Researcher: The surface this nanobody covers is a short strand and the neighbouring helices of a Paenibacillus protein, the ferric siderophore reductase C-terminal domain-containing protein.

The target sequence is: MDFLTLEQKYHIRREDPEHLICSIPAAELLERPNMQQFLELYGTRIHALEPAASAAYFSGWLGYAAFAQQYALSFHNQALDLSLSNFVVQLHVKESYTAISFKLVREAAQPAPAGEAERTAWLRRTLTELYGTTFRPLLEAASEAAGIEVGQLWGQFPTKLNYLMDDLLAEAEEHELRERIAEDYNRLRQELNGEVFGRAKNPLDVKIRWMEDLKDPDKRIRMKNACCLYYRTEGGFCCYTCPRLTEEQREERRTQARKTAIAQGS

The starting nanobody is: QVQLVETGGGLVQAGGSLRLSCATSGFTLSKNIVGWYRQAPGKERELVASIFIGGSTYYADSVKGRFTISRDNAKNTISLEMNSLKPDDTAVYYCNILQVSRGGRQNWGQGTQVTVSS

The two are predicted to dock like this:
């Protein structure tokens, strides 16, 4: 298990970060007043205009922890213990911004079984437990504490996971490893039933909407699956990839950005 | 029916110490979030320290390492031990209990003045 990567890319830690603001066991965040207080503390740091913005950002950070398990399962054939009893959610200052990290109480990892059928069952069980007993309760608690629909919180995961998957596939040098990474991710997205997430449909099984890049008309990028609610922070606005923008608004953004790029690039 | 009464404020020289106490009635402290806020003249009220349900603590950056929040469930008291006091700590300090309910209800004391002279 590569804890340097877990810390640097996925915010899974073994030690307290510098400039710690708040540290609370994940299971304690299931208490609605605790979640409310945590989201208010975080909201103050990100200048949230309402708790819904804090909850959306928090969900995005949980996406890192979710991908840490995907990384461990596919890259190392090991399952992290990300049960609510085994990690602490930590709010801290990193340079000029406030970050969220997940500190393990115990460094426990379960190796994959040797047989292919047994590995497939182990993978499905591990992911079912992770999303059904760790992330679902946390997102439901955040939804209730912030007054935001839980579907909008689940909606933060596909964008985060897809970006992190692109990075992981770019690092995988061997064809067999790349195939395992892609196959395990497809099992997560397509084979877990919506009931695991408390939803009618698996919220990770979404169609990617491709759009024209801001600056390069020949490049296509992913639209965000759900708005991150940056426009609900002081000075915030809908980003170029936000699904809330109309195509007219996107064209205006492209026109302006390409004017600026020409002026600077001449 | 519910009450929070702060005591222990006063005038102290920089570098000194004070212990604030909050007598509470009508609450089960272990089932609620408890905290101390402060408000300096011309500034907004800020959270100084709190104890979450389950016992995890929070401290504002400006007081971390110098202040300690505690609660005594048997005596129904919430305390704030303040050490290495600075003139910037001058404020009215308020005890607070956030009750368990949807959206959370805050209950405030009347406040106690802390003045730190240079």

How do they meet?

Modeller: Every structure and outcome here is computed, and none rests on a binding measurement. Numbering runs sequentially along each chain, without an antibody scheme. In the binder's CDR2, Phe52 lies against target Cys22, Ile24, Asn34 and Gln37. Binder Ile33, Ile53, Leu98 and Val100 gather around target Pro33, and the framework reaches target Leu20 and Arg45.

Researcher: Binder Val100, in CDR3, rests on target Pro33. Does V100S strengthen or weaken the complex?

Modeller: It is predicted to strengthen it greatly, and this design becomes the running best. Serine still sits on Pro33, while binder Ser56 loses a hydrogen bond to target Glu28. The contacts don't explain the gain, though a branched, nonpolar side chain may suit this spot poorly.

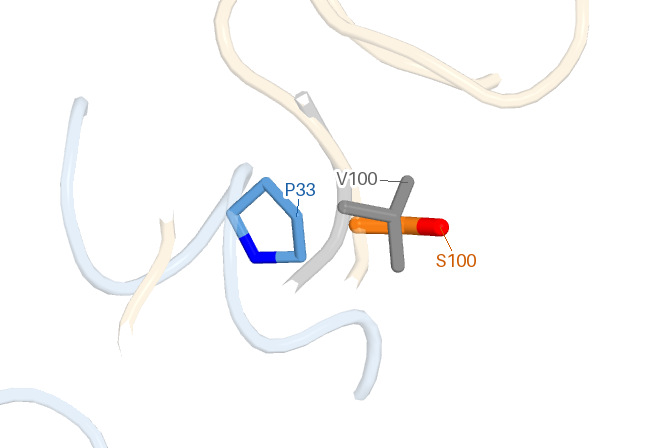
V100S beside target Pro33, with the old side chain gray, the new one orange and the target blue. Dashes in these pictures mark polar contacts in a single prediction; the description keeps to bonds found in a majority of the models.

Researcher: Gly103, in the binder's CDR3, grazes target Arg32 and Gln36. Imagine adding only G103A. How would affinity compare?

Modeller: Predicted affinity is higher, so G103A is carried forward with V100S. Alanine finds no steady partner. Binder Leu98 moves from target Pro33 to Gln37, and binder Phe52 and Ser100 let go of target Cys22 and Pro33, respectively. Alanine may help by stiffening the loop.

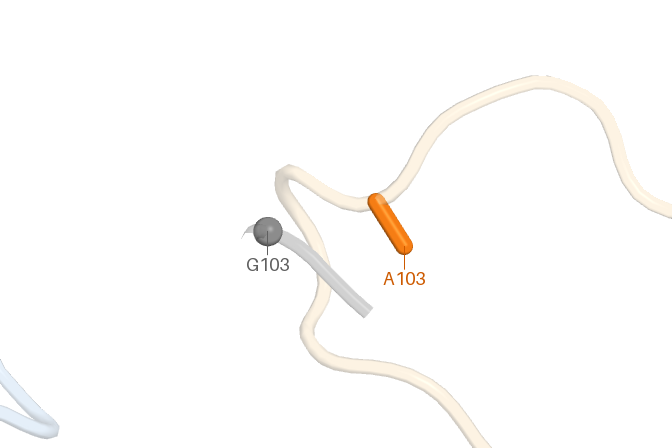
G103A, with the old binder laid onto the new pose and no target residue near enough to draw.

Researcher: Binder Gly54, in CDR2, just brushes target Glu28. Is G54L likely to make the binder stickier?

Modeller: No, it is predicted to be far less sticky, and glycine stays. Leucine meets target Glu31 and the pose shifts. Binder Ile33 slides from target Pro33 to Asn34, binder Phe52 loses target Gln37, and binder Ser56 trades its hydrogen bond with the target's Ser23 backbone for one with Glu28. The added bulk probably displaces the loop.

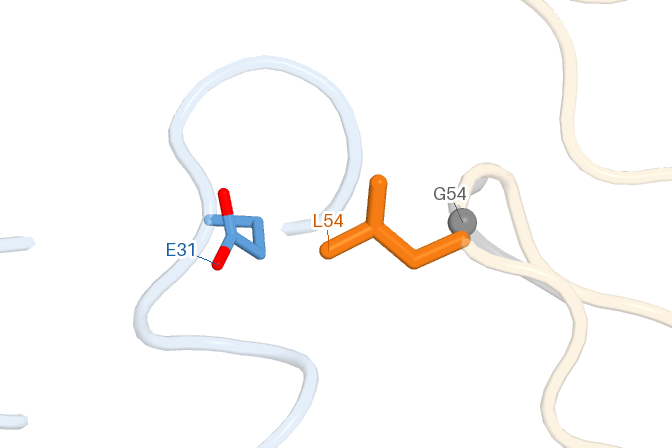
G54L near target Glu31, with the old binder laid onto the new pose.

Researcher: Binder Ile53, also in CDR2, lies against target Glu31 and Pro33, with a backbone hydrogen bond to Asn34. Is the I53Q variant a stronger or weaker binder than the running best?

Modeller: Much weaker in the prediction, so it is dropped. The binder cannot be placed reliably, leaving no new contacts to read. A flexible, polar glutamine may be a poor substitute against the nonpolar proline ring.

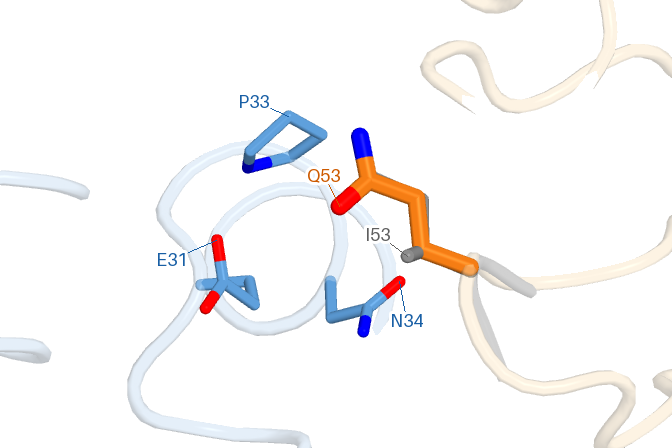
I53Q with target Glu31, Pro33 and Asn34.

Researcher: In CDR3, binder Leu98 now leans on target Gln37. Does L98H strengthen or weaken the complex?

Modeller: It is predicted to do neither, and leucine stays. Histidine only skims target Gln36, but binder Ser50 gains a hydrogen bond to target Gln37 and binder Ser100 returns to target Pro33. The gains may offset the lost packing.

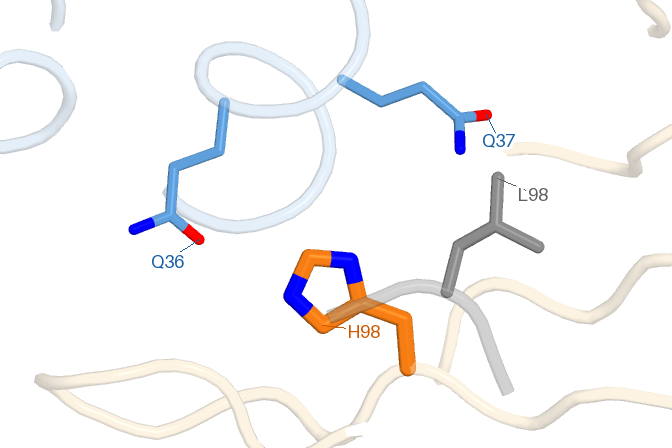
L98H with target Gln36 and Gln37.

Researcher: In the running best, binder Ser100 hardly reaches target Gln36. How would affinity compare with S100G as the only difference?

Modeller: Computed affinity is roughly unchanged, so serine remains. Glycine has only glancing contact with target Gln37 and Glu40. This suggests that the earlier gain came more from removing valine than from adding a hydroxyl.

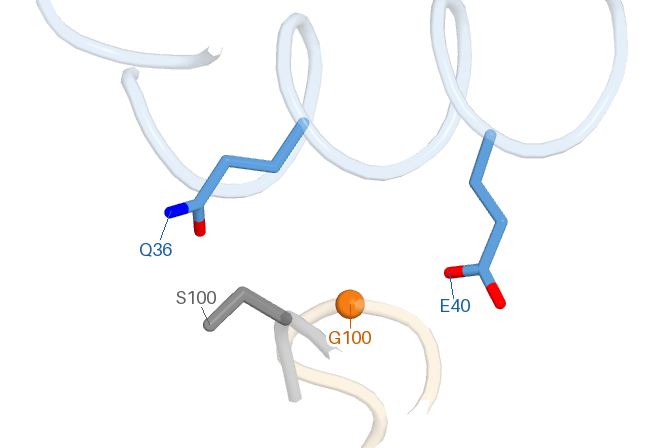
S100G with target Gln36 and Glu40.

Researcher: I53G removes the binder side chain that covers target Glu31 and Pro33. Is that likely to make it stickier?

Modeller: No, binding is expected to stay about the same, and the change is not kept. The nanobody takes a different pose, with a backbone hydrogen bond from Gly53 to target Gln37. That arrangement may compensate, so it doesn't show that isoleucine is dispensable in the original one.

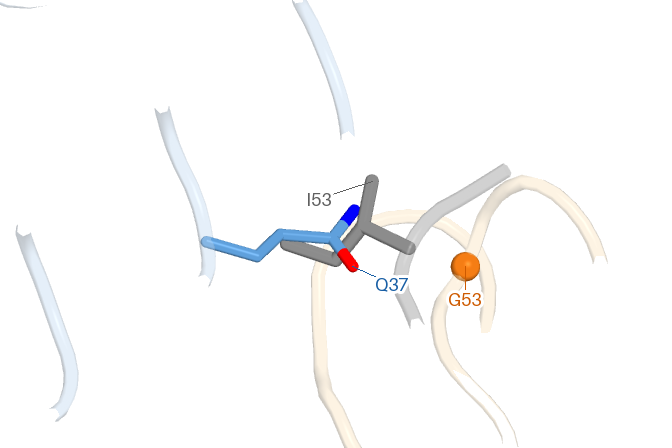
I53G near target Gln37, with the old binder laid onto the new pose.

Researcher: I53T puts a smaller, polar branched residue where isoleucine meets target Glu31 and Pro33. Is this design stronger or weaker than the running best?

Modeller: Far weaker, as modelled, and it is set aside. Threonine keeps the backbone bond to target Asn34, rests against that residue, and adds hydrogen bonds to it and Glu31. Binder Leu98 loses target Gln37. The new bonds probably fail to repay the lost packing on Pro33, since polar groups must give up water to pair.

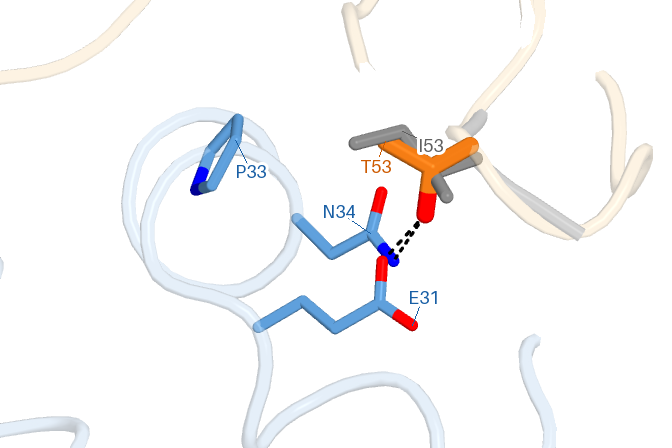
I53T with target Glu31, Pro33 and Asn34.

Researcher: The binder's CDR2 residue Phe52 spans target Ile24, Asn34 and Gln37. Does F52T strengthen or weaken the complex?

Modeller: It weakens the predicted complex severely, so phenylalanine stays. No dependable arrangement emerges. Threonine is probably too small to bridge the target's strand and helix as the aromatic ring does.

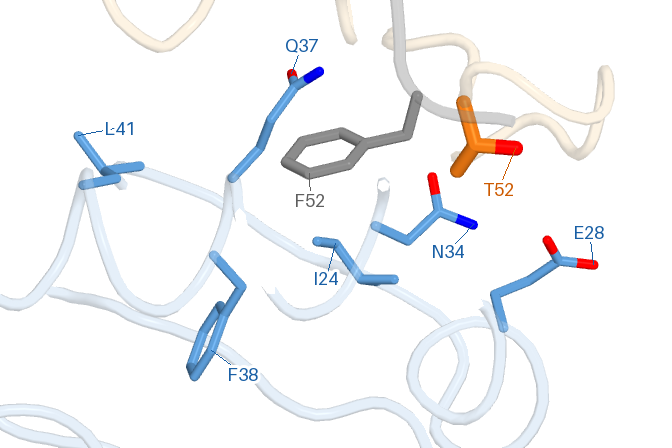
F52T among target Ile24, Glu28, Asn34, Gln37, Phe38 and Leu41.

Researcher: I53F replaces the binder's isoleucine on target Glu31 and Pro33 with an aromatic residue. Is it likely to be stickier?

Modeller: No, the prediction is far less sticky, and isoleucine is retained. Phenylalanine touches target Pro33 and Gln37 in a different pose, without the backbone bond to Asn34. Being hydrophobic seems insufficient here if the shape doesn't fit.

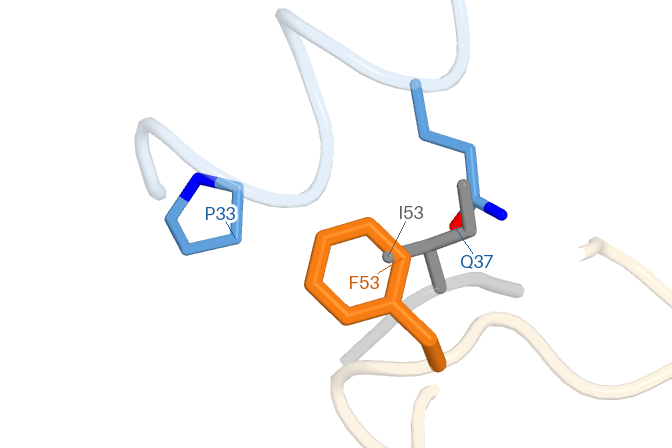
I53F near target Pro33 and Gln37, with the old binder laid onto the new pose.

Researcher: Binder Ser56, in CDR2, hydrogen bonds to the backbone of target Ser23 and sits against Ile24. Is S56F a stronger or weaker binder?

Modeller: It is predicted to be much weaker and is discarded. Its position on the target is uncertain. Phenylalanine lacks the hydroxyl for hydrogen bonding and probably crowds the target's strand.

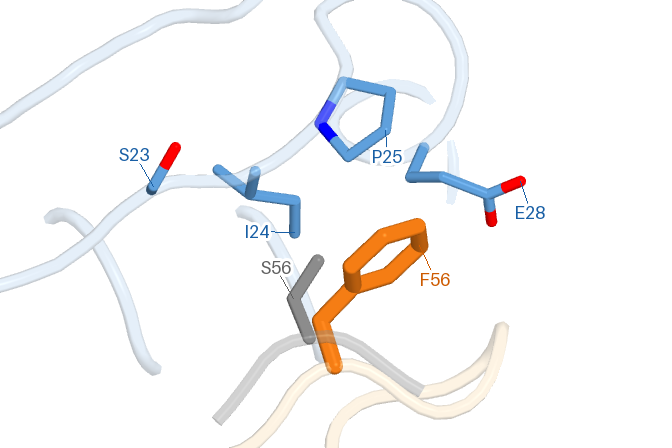
S56F with target Ser23, Ile24, Pro25 and Glu28.

Researcher: G54K adds a positive charge where the binder's glycine lightly touches target Glu28. Does it strengthen or weaken the complex?

Modeller: It weakens it greatly in the model, so glycine remains. Lysine lies along target Glu31 and forms a salt bridge with it, but the pose is different. As with leucine, a large side chain here seems incompatible with the loop's original seating, even with a matching charge nearby.

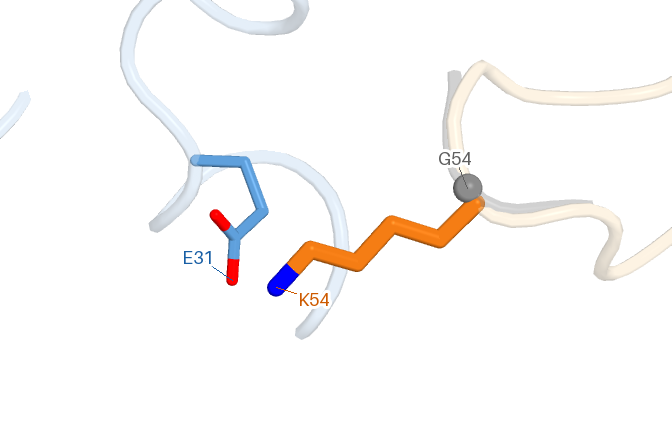
G54K near target Glu31, with the old binder laid onto the new pose.

Researcher: Binder Thr57, in CDR2, makes faint contact with target Cys22. Imagine a version differing only by T57Q. How would its affinity compare?

Modeller: Expected affinity is comparable, and threonine stays. Glutamine makes no lasting contact, so this side chain probably contributes little to the interface.

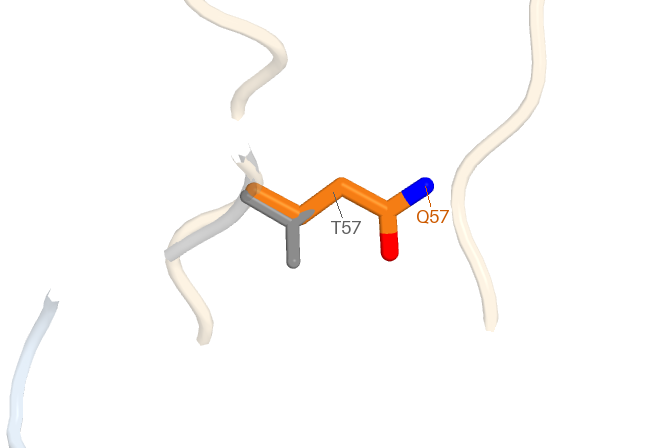
T57Q, with no target residue near enough to draw.

Researcher: Binder Leu98 still rests on target Gln37. Is L98R likely to make the binder stickier?

Modeller: Yes, it is predicted to be stickier, and L98R joins the running best. Arginine lies against target Pro33 and forms a salt bridge with Glu40. Binder Ser50 gains a hydrogen bond to target Gln37, while binder Phe52 and Ser100 regain target Cys22 and Pro33. Histidine brought the same Ser50 and Ser100 contacts without a benefit, which points to arginine's reach and charge.

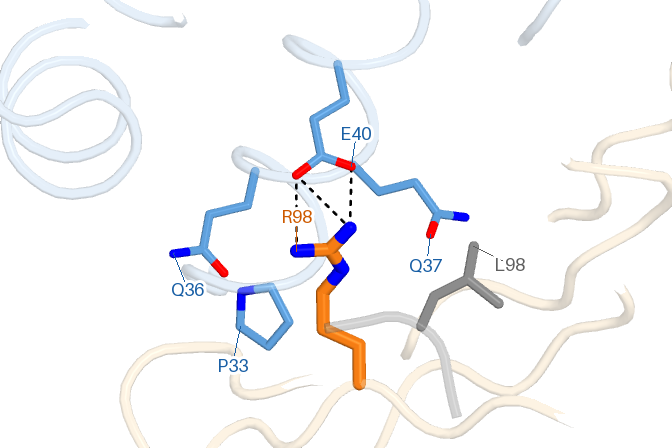
L98R with target Pro33, Gln36, Gln37 and Glu40.

Researcher: In that design, binder Ile53 still touches target Glu31 and Pro33 and bonds to Asn34. Is I53L stronger or weaker?

Modeller: Weaker by prediction, so it is not kept. Leucine preserves those contacts and adds packing on Asn34, and binder Arg98 gains a hydrogen bond to target Gln37. The contacts don't account for the loss, although isoleucine's shape may fit this pose better.

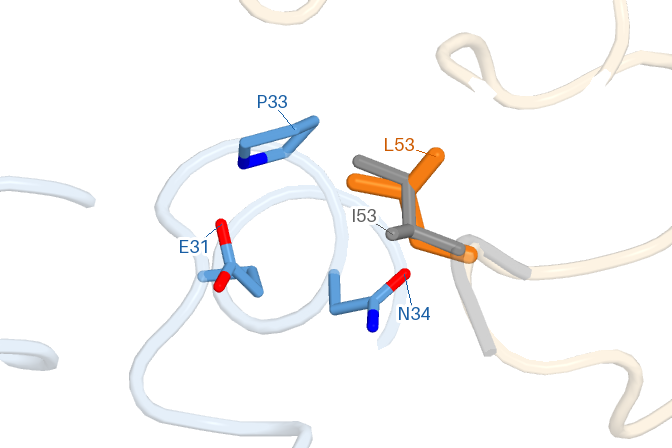
I53L with target Glu31, Pro33 and Asn34.

Researcher: Binder Ser100 is back against target Pro33. Does S100H strengthen or weaken the complex?

Modeller: Neither, according to the prediction, and serine stays. Histidine keeps the Pro33 contact and adds a hydrogen bond to target Glu31. The position seems tolerant once valine is gone, and the extra bond may merely replace one with water.

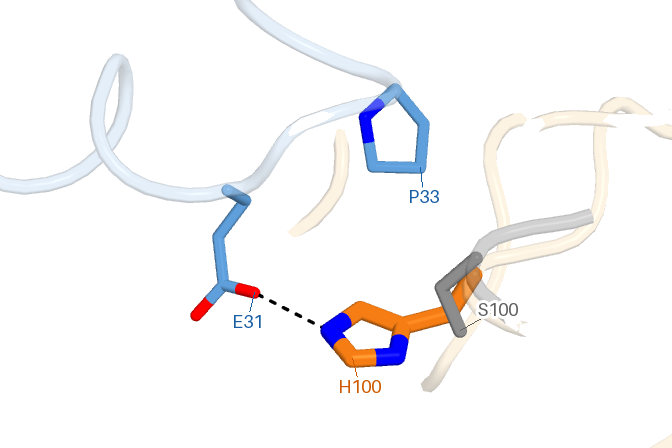
S100H with target Glu31 and Pro33.

Researcher: Which design is best overall?

Modeller: V100S+G103A+L98R, which is predicted to bind far better than the start and has a confidently modelled interface.

Its sequence is: QVQLVETGGGLVQAGGSLRLSCATSGFTLSKNIVGWYRQAPGKERELVASIFIGGSTYYADSVKGRFTISRDNAKNTISLEMNSLKPDDTAVYYCNIRQSSRAGRQNWGQGTQVTVSS

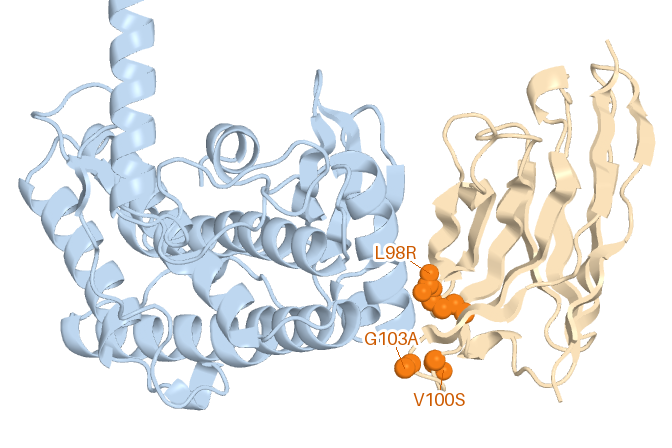
The whole final complex, with the target pale blue, the binder pale orange and the side chains from V100S+G103A+L98R as orange spheres.

Researcher: What does this target want from a binder?

Modeller: The predictions favor a closely fitted CDR2. That means aromatic Phe52 between the target's strand and helix, Ile53 on target Glu31 and Pro33 with its backbone bond to Asn34, glycine at 54, and small Ser56 against target Ile24. Around this core, binder Ile33 meets target Pro33 and Gln37, binder Ser50 bonds to Gln37, and binder Tyr58 covers target Ile21 and Leu41. Framework Asp61 pairs with target Arg45, and framework Lys64 with the target's Leu20 backbone, though these surrounding positions are never varied.

In CDR3, they favor a long, positive side chain at 98 that reaches target Glu40, serine at 100 with glycine or histidine about as good, and alanine at 103, which in the best design makes a backbone hydrogen bond to target Gln36. They disfavor valine at 100, shrinking Phe52 to threonine, bulk at 54 or 56, and polar or differently shaped side chains at 53, where only glycine breaks even, in another pose. In these designs, an added hydrogen bond or salt bridge is no guarantee against the predicted cost of disturbing the CDR2 fit.